# Computational Maturation of an Antibody Fv against PaREP2b

The antibody Fv described here was directed at PaREP2b, a protein from *Thermofilum* sp. The binder covered a mixed surface made up of one face of a β-sheet, with aromatic, aliphatic and charged side chains, and the adjoining end of a helix. VH lay mainly over the strands, and VL over the start of the helix and a neighbouring loop. All structures and outcomes were computed, not measured: each predicted change in binding reflects how a structure prediction model scored that variant's interface. Residues are numbered sequentially along each chain, not by an antibody scheme.

Target, PaREP2b: MAWRLSKFAARIELARKLRERGFYVRWHAYEFLLGYRGRLIGTLFLEPSKGRATLYCKRGAPLAEIERALREALSEVAGGVKLEVKEVG

Starting design, VH and VL: VH: EVQLVESGGGLVQPGGSLRLSCAASGLTASFMPTRWVRQAPGKGLEWVSLIVYPDNTYYADSVKGRFIISRHNSKNILYLQMNSLRAEDTAVYFCARFDFSGETLVWGQGTAVTVSA VL: DIQLTQSPSFLSASVGDRVTITCRASQGIDYELAWYQQKPGRAPKLLIYAGDILQSGVPSRFSGSGSGTVFTLTISSLQPEDFATYYCQQYYGLPYTFGQGTKLEIK

Here is the predicted structure of the unmutated complex.
Amino acid sequence: MAWRLSKFAARIELARKLRERGFYVRWHAYEFLLGYRGRLIGTLFLEPSKGRATLYCKRGAPLAEIERALREALSEVAGGVKLEVKEVG
Amino acid sequence: EVQLVESGGGLVQPGGSLRLSCAASGLTASFMPTRWVRQAPGKGLEWVSLIVYPDNTYYADSVKGRFIISRHNSKNILYLQMNSLRAEDTAVYFCARFDFSGETLVWGQGTAVTVSA
Amino acid sequence: DIQLTQSPSFLSASVGDRVTITCRASQGIDYELAWYQQKPGRAPKLLIYAGDILQSGVPSRFSGSGSGTVFTLTISSLQPEDFATYYCQQYYGLPYTFGQGTKLEIK
């Protein structure tokens, strides 16, 4: 359930799952700075009470790969999280 | 390193408006959520607002409906539009953003707002 | 909203004393609590985050402990430069609220 991401341990596990999939990850509270293939790509922001995660992503990133990897990592940590992707800049 | 500079503070009458600015610099500045925190004279810190991106904003109950946080799309400038100001909004206003390179919350120096008849 | 209550609100102590400040949350916040030091006319300075992790550059006489609803900041041997107001802040859930502060005076 998406509310699991309100737990500190679940966010530690999410970071670990993302790193296993090739992401550079730094995070604080609900803010995850992501890099992929040597480039910073944007910020993932978690809203567990709304069952939502939003990636604010640079134009030109390989979105299909990134989105697939994010969906897989999120589902392994907490079911019921809706991922939105918004291209910025 | 992220650096933050606030501006736009001043003296304003109750019911008036004022716009604060927070200029940010650094590699991750355009991606990172930024917050406003205020401190009334002789009082504690109060979280005011957070912006993740223009369409994702949050406010303390004490300012909801009166304050609007926004950002300039093409510049690393954050705004806090303060409307319907009250005496209790008198405070130094800080902007703050997490800096992952230093693993700390970076604060500006603050800008003073005085709401007085 | 998650309310944080600090105790004591005001504390007077001598150089060399061990000082403990407590922060109580109105609901569980896991480890997502930070401690700040603020001197008059300055922006707050982060001391401790995640309940017990010392920020780089902060003297080792500062320590944090706790989880869930009760957290403590300890200064093991008070120094003259530790005169300040101390705040806890939770970042478990928006709005990221602060405690009311603890003013520490050095005798």

In the starting model, VH Phe98 and Phe100 lay against the target's strand residues, Phe98 on His28 and Phe100 on Arg26, Trp27, His28 and Leu33. Three charged pairs flanked them: VH Arg35 with target Glu31, VH Asp55 with target Lys86, and VH Glu103 with target Arg26. On the light chain, VL Asp30, Tyr31, Glu32 and Ala50 gathered around target Phe8, with Glu32 also forming a salt bridge to target Arg11. VL Tyr91 and Tyr92 reached target Ala29, Ser6 and Tyr30. Each mutant below was built on the working design, meaning the best design found up to that point.

## 1. VH Phe98→Trp

The thing to know about the VH Phe98→Trp substitution was that it was predicted to strengthen the interaction with the target by a large margin. Position 98 is in CDR-H3, and both the old phenylalanine and the new tryptophan packed against target His28. The partner did not change, so the gain may have come from the larger aromatic surface of tryptophan. The substitution was carried forward.

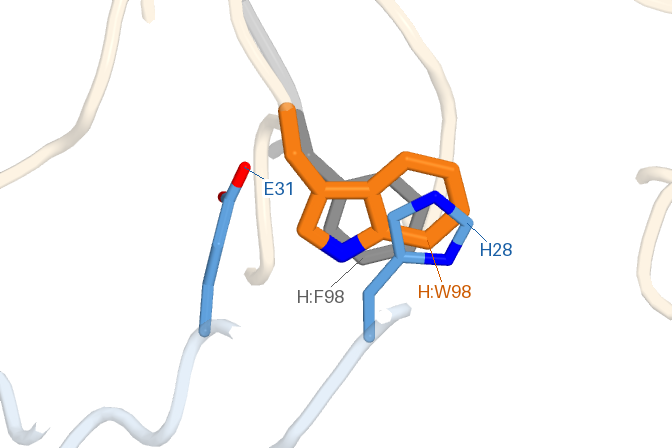
VH Phe98→Trp beside target His28 and Glu31, with the old side chain in gray, the new one in orange and the target's residues in blue. Dashes in these pictures mark polar contacts in a single prediction; the description keeps to bonds found in a majority of the models.

## 2. VH Tyr58→Thr

For the binder carrying VH Tyr58→Thr, association with the target was predicted to be on par with the working design. In CDR-H2, Tyr58 had hydrogen-bonded to target Glu47 and Lys50, whereas the smaller threonine kept no lasting contact with the target. The polar contacts of Tyr58 therefore seemed to add little to the prediction. The working design kept its tyrosine.

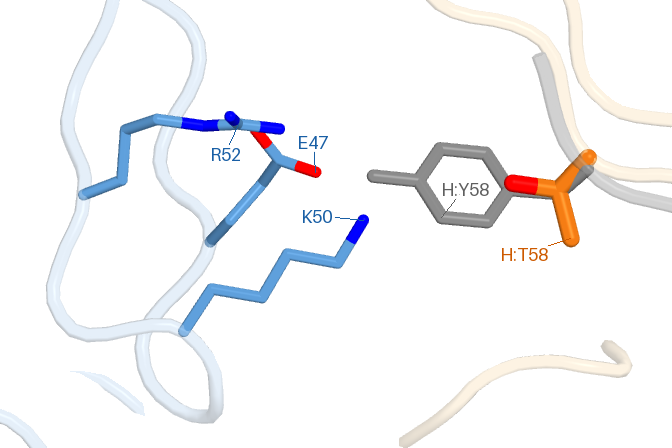
VH Tyr58→Thr beside target Glu47, Lys50 and Arg52.

## 3. VH Asp55→Asn

Grafting VH Asp55→Asn onto the working design was predicted to loosen its grip on the target. Asp55, in CDR-H2, had formed a salt bridge with target Lys86; asparagine made only marginal contact with that lysine. The likely reason is charge, since asparagine is close to aspartate in size but neutral, and cannot form a salt bridge. Small contact gains elsewhere, including VH Phe100 on target Glu31, did not make up for it. The substitution was dropped.

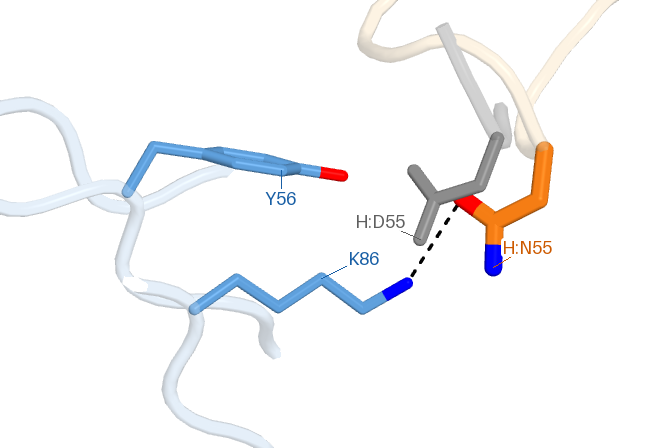
VH Asp55→Asn beside target Tyr56 and Lys86.

## 4. VH Thr28→Phe, VH Phe31→His, VH Val52→Gln and VL Tyr49→Ser

Judged against the working design, the hold of the mutant with VH Thr28→Phe, VH Phe31→His, VH Val52→Gln and VL Tyr49→Ser on the target was predicted to be much looser. Beforehand, Thr28 touched target Leu33, Phe31 packed on Gly42 and Lys58 and made a backbone hydrogen bond to Thr43, Val52 sat on Phe45 and Tyr56, and VL Tyr49 lay against His28. The model could not place any of the four replacements reliably. Two of the changes put polar side chains where hydrophobic ones had packed, which may have contributed, but the blame cannot be divided among the four. The working design was unchanged.

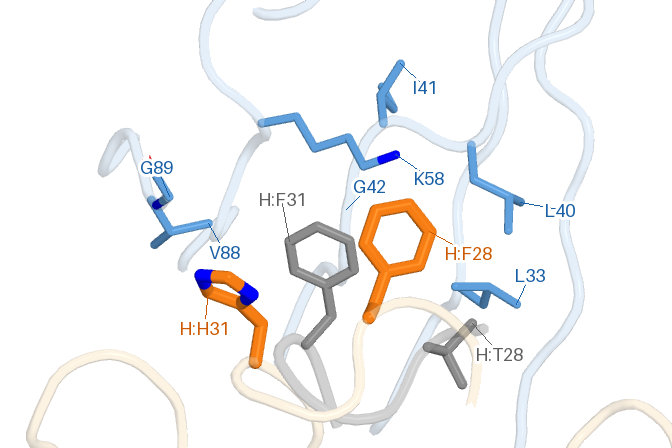
VH Phe31→His and VH Thr28→Phe, with the variant laid onto the earlier design's pose, beside target Leu33, Leu40, Ile41, Gly42, Lys58, Val88 and Gly89.

## 5. VH Asp55→Glu

The VH Asp55→Glu mutant looked like a much worse binder than the working design, according to the prediction. Glutamate has the same negative charge as aspartate, yet the salt bridge to target Lys86 was lost and no steady contact replaced it. Glutamate's extra length probably did not suit this site. Together with the asparagine result, this suggests that both the charge and the short side chain of aspartate mattered here. Asp55 was retained.

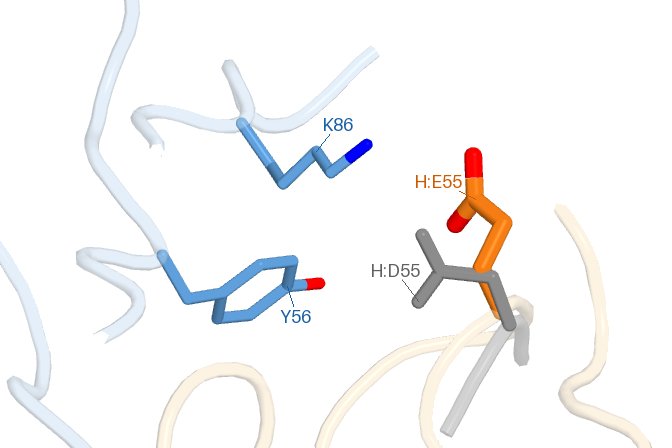
VH Asp55→Glu beside target Tyr56 and Lys86.

## 6. VL Asp30→Val

The thing to know about the VL Asp30→Val substitution was that it was predicted to weaken the interaction with the target severely. In CDR-L1, the side chain of Asp30 had hydrogen-bonded to the backbone of target Phe8, and the residue also packed on Lys7. Valine is nonpolar and cannot make that bond; it only grazed target Ser6. Contacts from VL Tyr31 to Phe8 and from VL Tyr92 to Ser6 disappeared as well. Asp30 stayed in the working design.

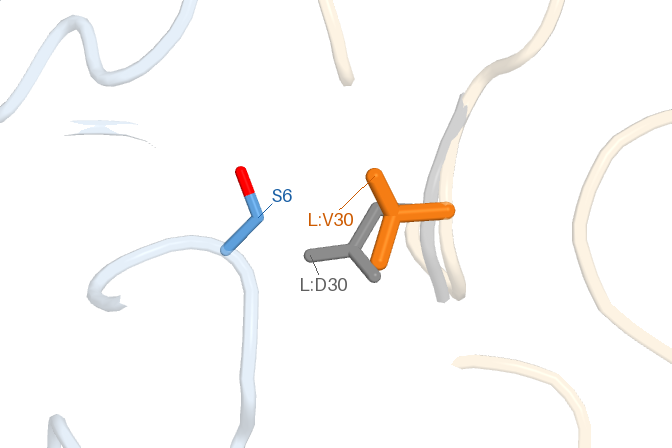
VL Asp30→Val beside target Ser6, with the old binder laid onto the new pose.

## 7. VL Tyr91→Trp

For the binder carrying VL Tyr91→Trp, association with the target was predicted to be favored over the working design. Position 91 lies in CDR-L3, where tyrosine and tryptophan alike packed on target His28 and Ala29. With the same partners on both sides of the comparison, the larger aromatic ring system of tryptophan is a plausible source of the gain. Trp91 entered the working design alongside VH Trp98.

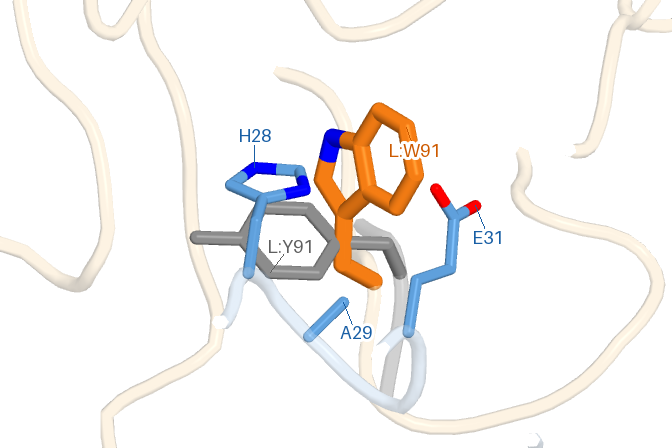
VL Tyr91→Trp beside target His28, Ala29 and Glu31.

## 8. VL Asp30→Tyr

Grafting VL Asp30→Tyr onto the working design was predicted to loosen its grip on the target markedly. The aspartate's packing on target Lys7 and its hydrogen bond to the Phe8 backbone had no counterpart in the mutant, because tyrosine could not be positioned with confidence. Loss of the negative charge beside a lysine may explain the result, and would also fit the valine mutant. Asp30 was kept again.

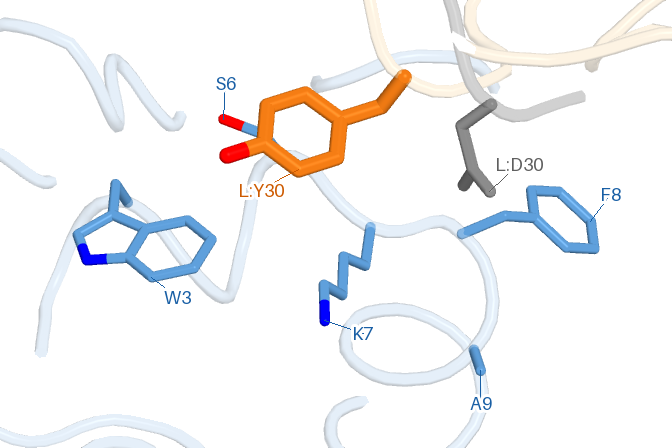
VL Asp30→Tyr beside target Trp3, Ser6, Lys7, Phe8 and Ala9.

## 9. VH Asn56→Trp, VL Asp30→Trp, VL Tyr49→Ile and VL Trp91→Leu

Judged against the working design, the hold of the mutant with VH Asn56→Trp, VL Asp30→Trp, VL Tyr49→Ile and VL Trp91→Leu on the target was predicted to be far looser. The original residues had made a hydrogen bond from VH Asn56 to target Tyr56, the familiar Asp30 contacts with Lys7 and Phe8, and packing by VL Tyr49 and Trp91 on His28, with Trp91 also on Ala29. None of the new side chains had a trustworthy position. Loss of Asp30 alone could plausibly account for much of the damage, given the two single substitutions there, but the other three were not isolated. All four were discarded.

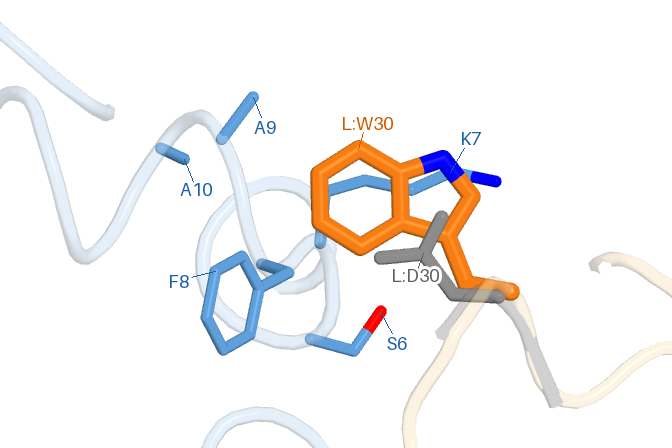
VL Asp30→Trp, with the variant laid onto the earlier design's pose, beside target Ser6, Lys7, Phe8, Ala9 and Ala10.

## 10. VH Phe31→Gly, VH Arg35→Lys, VH Leu50→Arg and VL Tyr92→Ala

The mutant combining VH Phe31→Gly, VH Arg35→Lys, VH Leu50→Arg and VL Tyr92→Ala looked, by prediction, like a far worse binder than the working design. Phe31 had packed on target Lys58 and Val88, Arg35 had paired with Glu31, Leu50 had only brushed Phe45, and VL Tyr92 had contacted Ser6 and Tyr30. No replacement was modelled confidently. Glycine and alanine remove most of an aromatic side chain's packing surface, which may be part of the reason, though no single change can be held responsible. The working design stood.

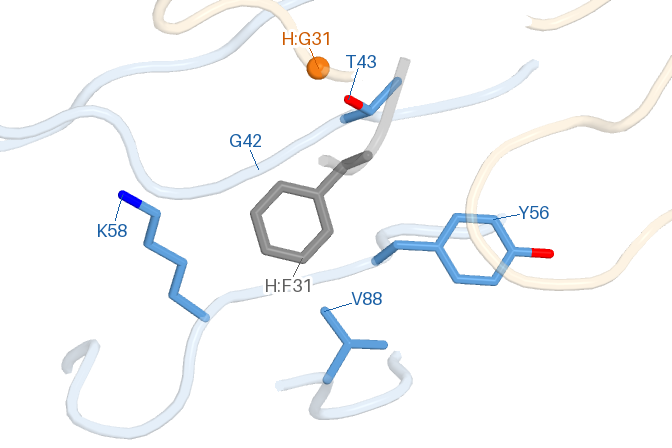
VH Phe31→Gly, with the variant laid onto the earlier design's pose, beside target Gly42, Thr43, Tyr56, Lys58 and Val88.

## 11. VL Tyr92→His

The thing to know about the VL Tyr92→His substitution was that it was predicted to weaken the interaction with the target. This CDR-L3 residue kept its backbone hydrogen bond to target Tyr30, but the packing and hydrogen bond to Ser6 were lost. Histidine's smaller side chain may have covered Ser6 less well. VL Tyr49 also lost its contact with His28, while VH Leu50 and VL Glu32 gained packing on Phe45 and Phe8. Tyr92 remained in place.

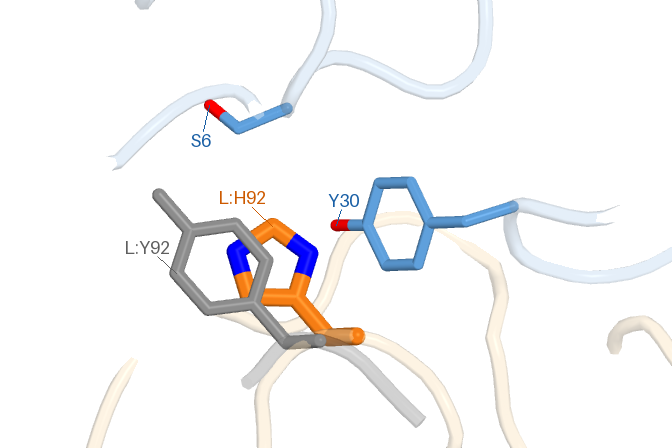
VL Tyr92→His beside target Ser6 and Tyr30.

## 12. VL Glu32→Asp

For the binder carrying VL Glu32→Asp, association with the target was predicted to be favored over the working design. Both acids, in CDR-L1, formed a salt bridge with target Arg11, so that contact does not explain the gain. The shorter aspartate may simply have fitted better. VH Phe31, Met32 and Asn56 also picked up contacts with Tyr56, Thr43 and Arg52, while VL Asp30 lost its packing on Lys7. Asp32 was carried forward.

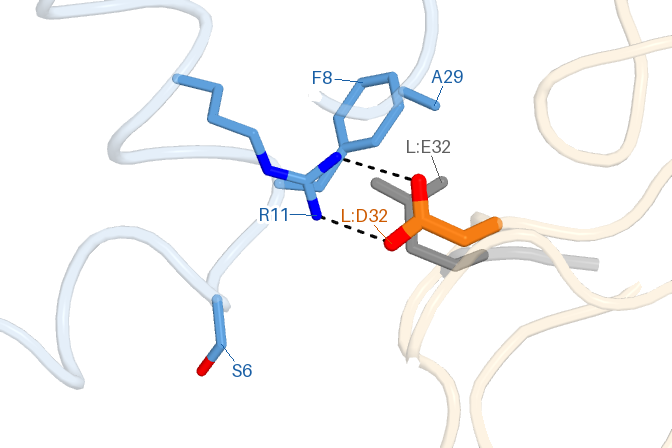
VL Glu32→Asp beside target Ser6, Phe8, Arg11 and Ala29.

## 13. VH Phe100→His

Grafting VH Phe100→His onto the working design was predicted to leave its grip on the target unchanged. That was surprising from the contacts: in CDR-H3, Phe100 had packed on target Arg26, Trp27, His28 and Leu33 and made a backbone hydrogen bond to Arg26, whereas His100 packed only on Leu40. New contacts from VH Pro33 to Thr43 and VH Tyr58 to Phe45 may have offset part of the loss. Phe100 stayed in the working design.

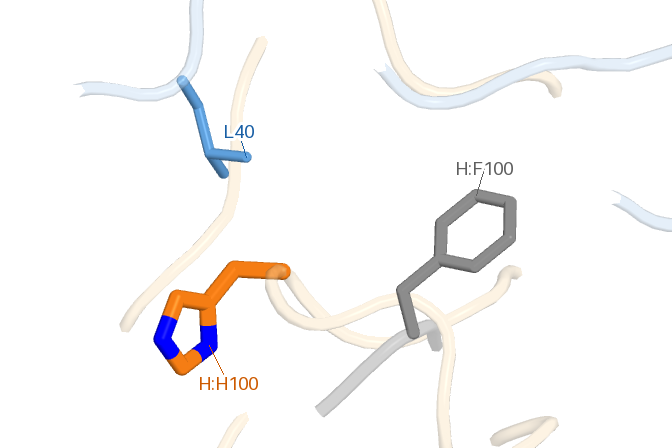
VH Phe100→His beside target Leu40, with the old binder laid onto the new pose.

## 14. VH Tyr53→Ala, VH Phe100→His, VL Tyr31→Leu and VL Tyr92→His

Judged against the working design, the hold of the mutant with VH Tyr53→Ala, VH Phe100→His, VL Tyr31→Leu and VL Tyr92→His on the target was predicted to be firmer. Ala53 kept the packing on target Tyr56 but not on Lys86, to which VH Asn56 now hydrogen-bonded. His100 packed on Arg26, Trp27 and Leu33, Leu31 stayed on Phe8, and His92 retained both Ser6 and the backbone bond to Tyr30. Alone, the position 100 change had been neutral and the position 92 change, tested before VL Asp32 was present, unfavorable. The gain therefore belongs to the combination, and the contacts do not show which part produced it. All four substitutions were carried forward.

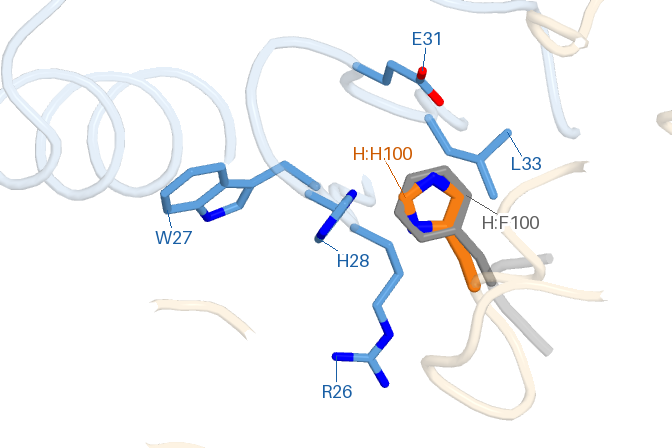
VH Phe100→His beside target Arg26, Trp27, His28, Glu31 and Leu33.

## 15. VH Trp98→Thr

The VH Trp98→Thr mutant looked like a much worse binder than the working design, according to the prediction. Threonine still touched target His28, but it is small and not aromatic, which probably left far less surface against the histidine. Packing by VH Leu50 on Phe45 and by VH Pro54 on Tyr56 was also lost. Trp98 was retained.

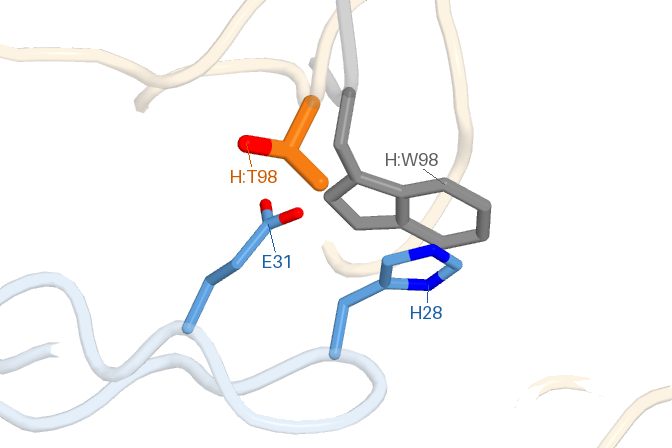
VH Trp98→Thr beside target His28 and Glu31.

## The final design and what the target favored

The best design overall was the four-substitution mutant of section 14, which also carried VH Trp98, VL Trp91 and VL Asp32. Its predicted binding was far better than that of the starting design.

Final design, VH and VL: VH: EVQLVESGGGLVQPGGSLRLSCAASGLTASFMPTRWVRQAPGKGLEWVSLIVAPDNTYYADSVKGRFIISRHNSKNILYLQMNSLRAEDTAVYFCARWDHSGETLVWGQGTAVTVSA VL: DIQLTQSPSFLSASVGDRVTITCRASQGIDLDLAWYQQKPGRAPKLLIYAGDILQSGVPSRFSGSGSGTVFTLTISSLQPEDFATYYCQQWHGLPYTFGQGTKLEIK

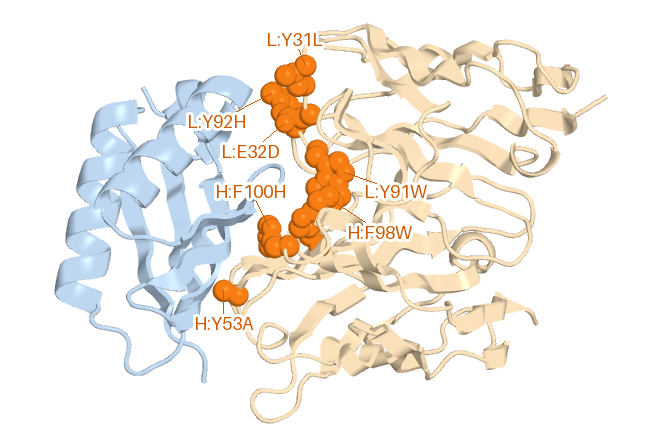
The whole final complex, with the target in pale blue, the binder in pale orange and the side chains that differ from the start as orange spheres.

The predictions favored large aromatic side chains around target His28. At VH 98, tryptophan outranked phenylalanine and threonine was strongly disfavored; at VL 91, tryptophan outranked tyrosine, while leucine was tried only within a failed group.

They also favored short acids beside the target's basic residues. VH 55 called for aspartate opposite Lys86, since neither asparagine nor glutamate served. VL 30 called for aspartate near Lys7 and the Phe8 backbone, and the valine and tyrosine mutants advise against nonpolar or bulky replacements. At VL 32, aspartate was preferred to glutamate for pairing with Arg11.

Other positions were more permissive or less certain. VH 58 tolerated threonine, and VH 100 accepted histidine in place of phenylalanine. Histidine at VL 92 was unfavorable alone but acceptable in the final combination. Alanine at VH 53 and leucine at VL 31 were tested only in that combination, so their own effects are unknown. VH Phe31 and Arg35, which contacted the Gly42–Thr43 region and Glu31, were changed only in groups that failed; keeping them is the cautious choice, not a proven need.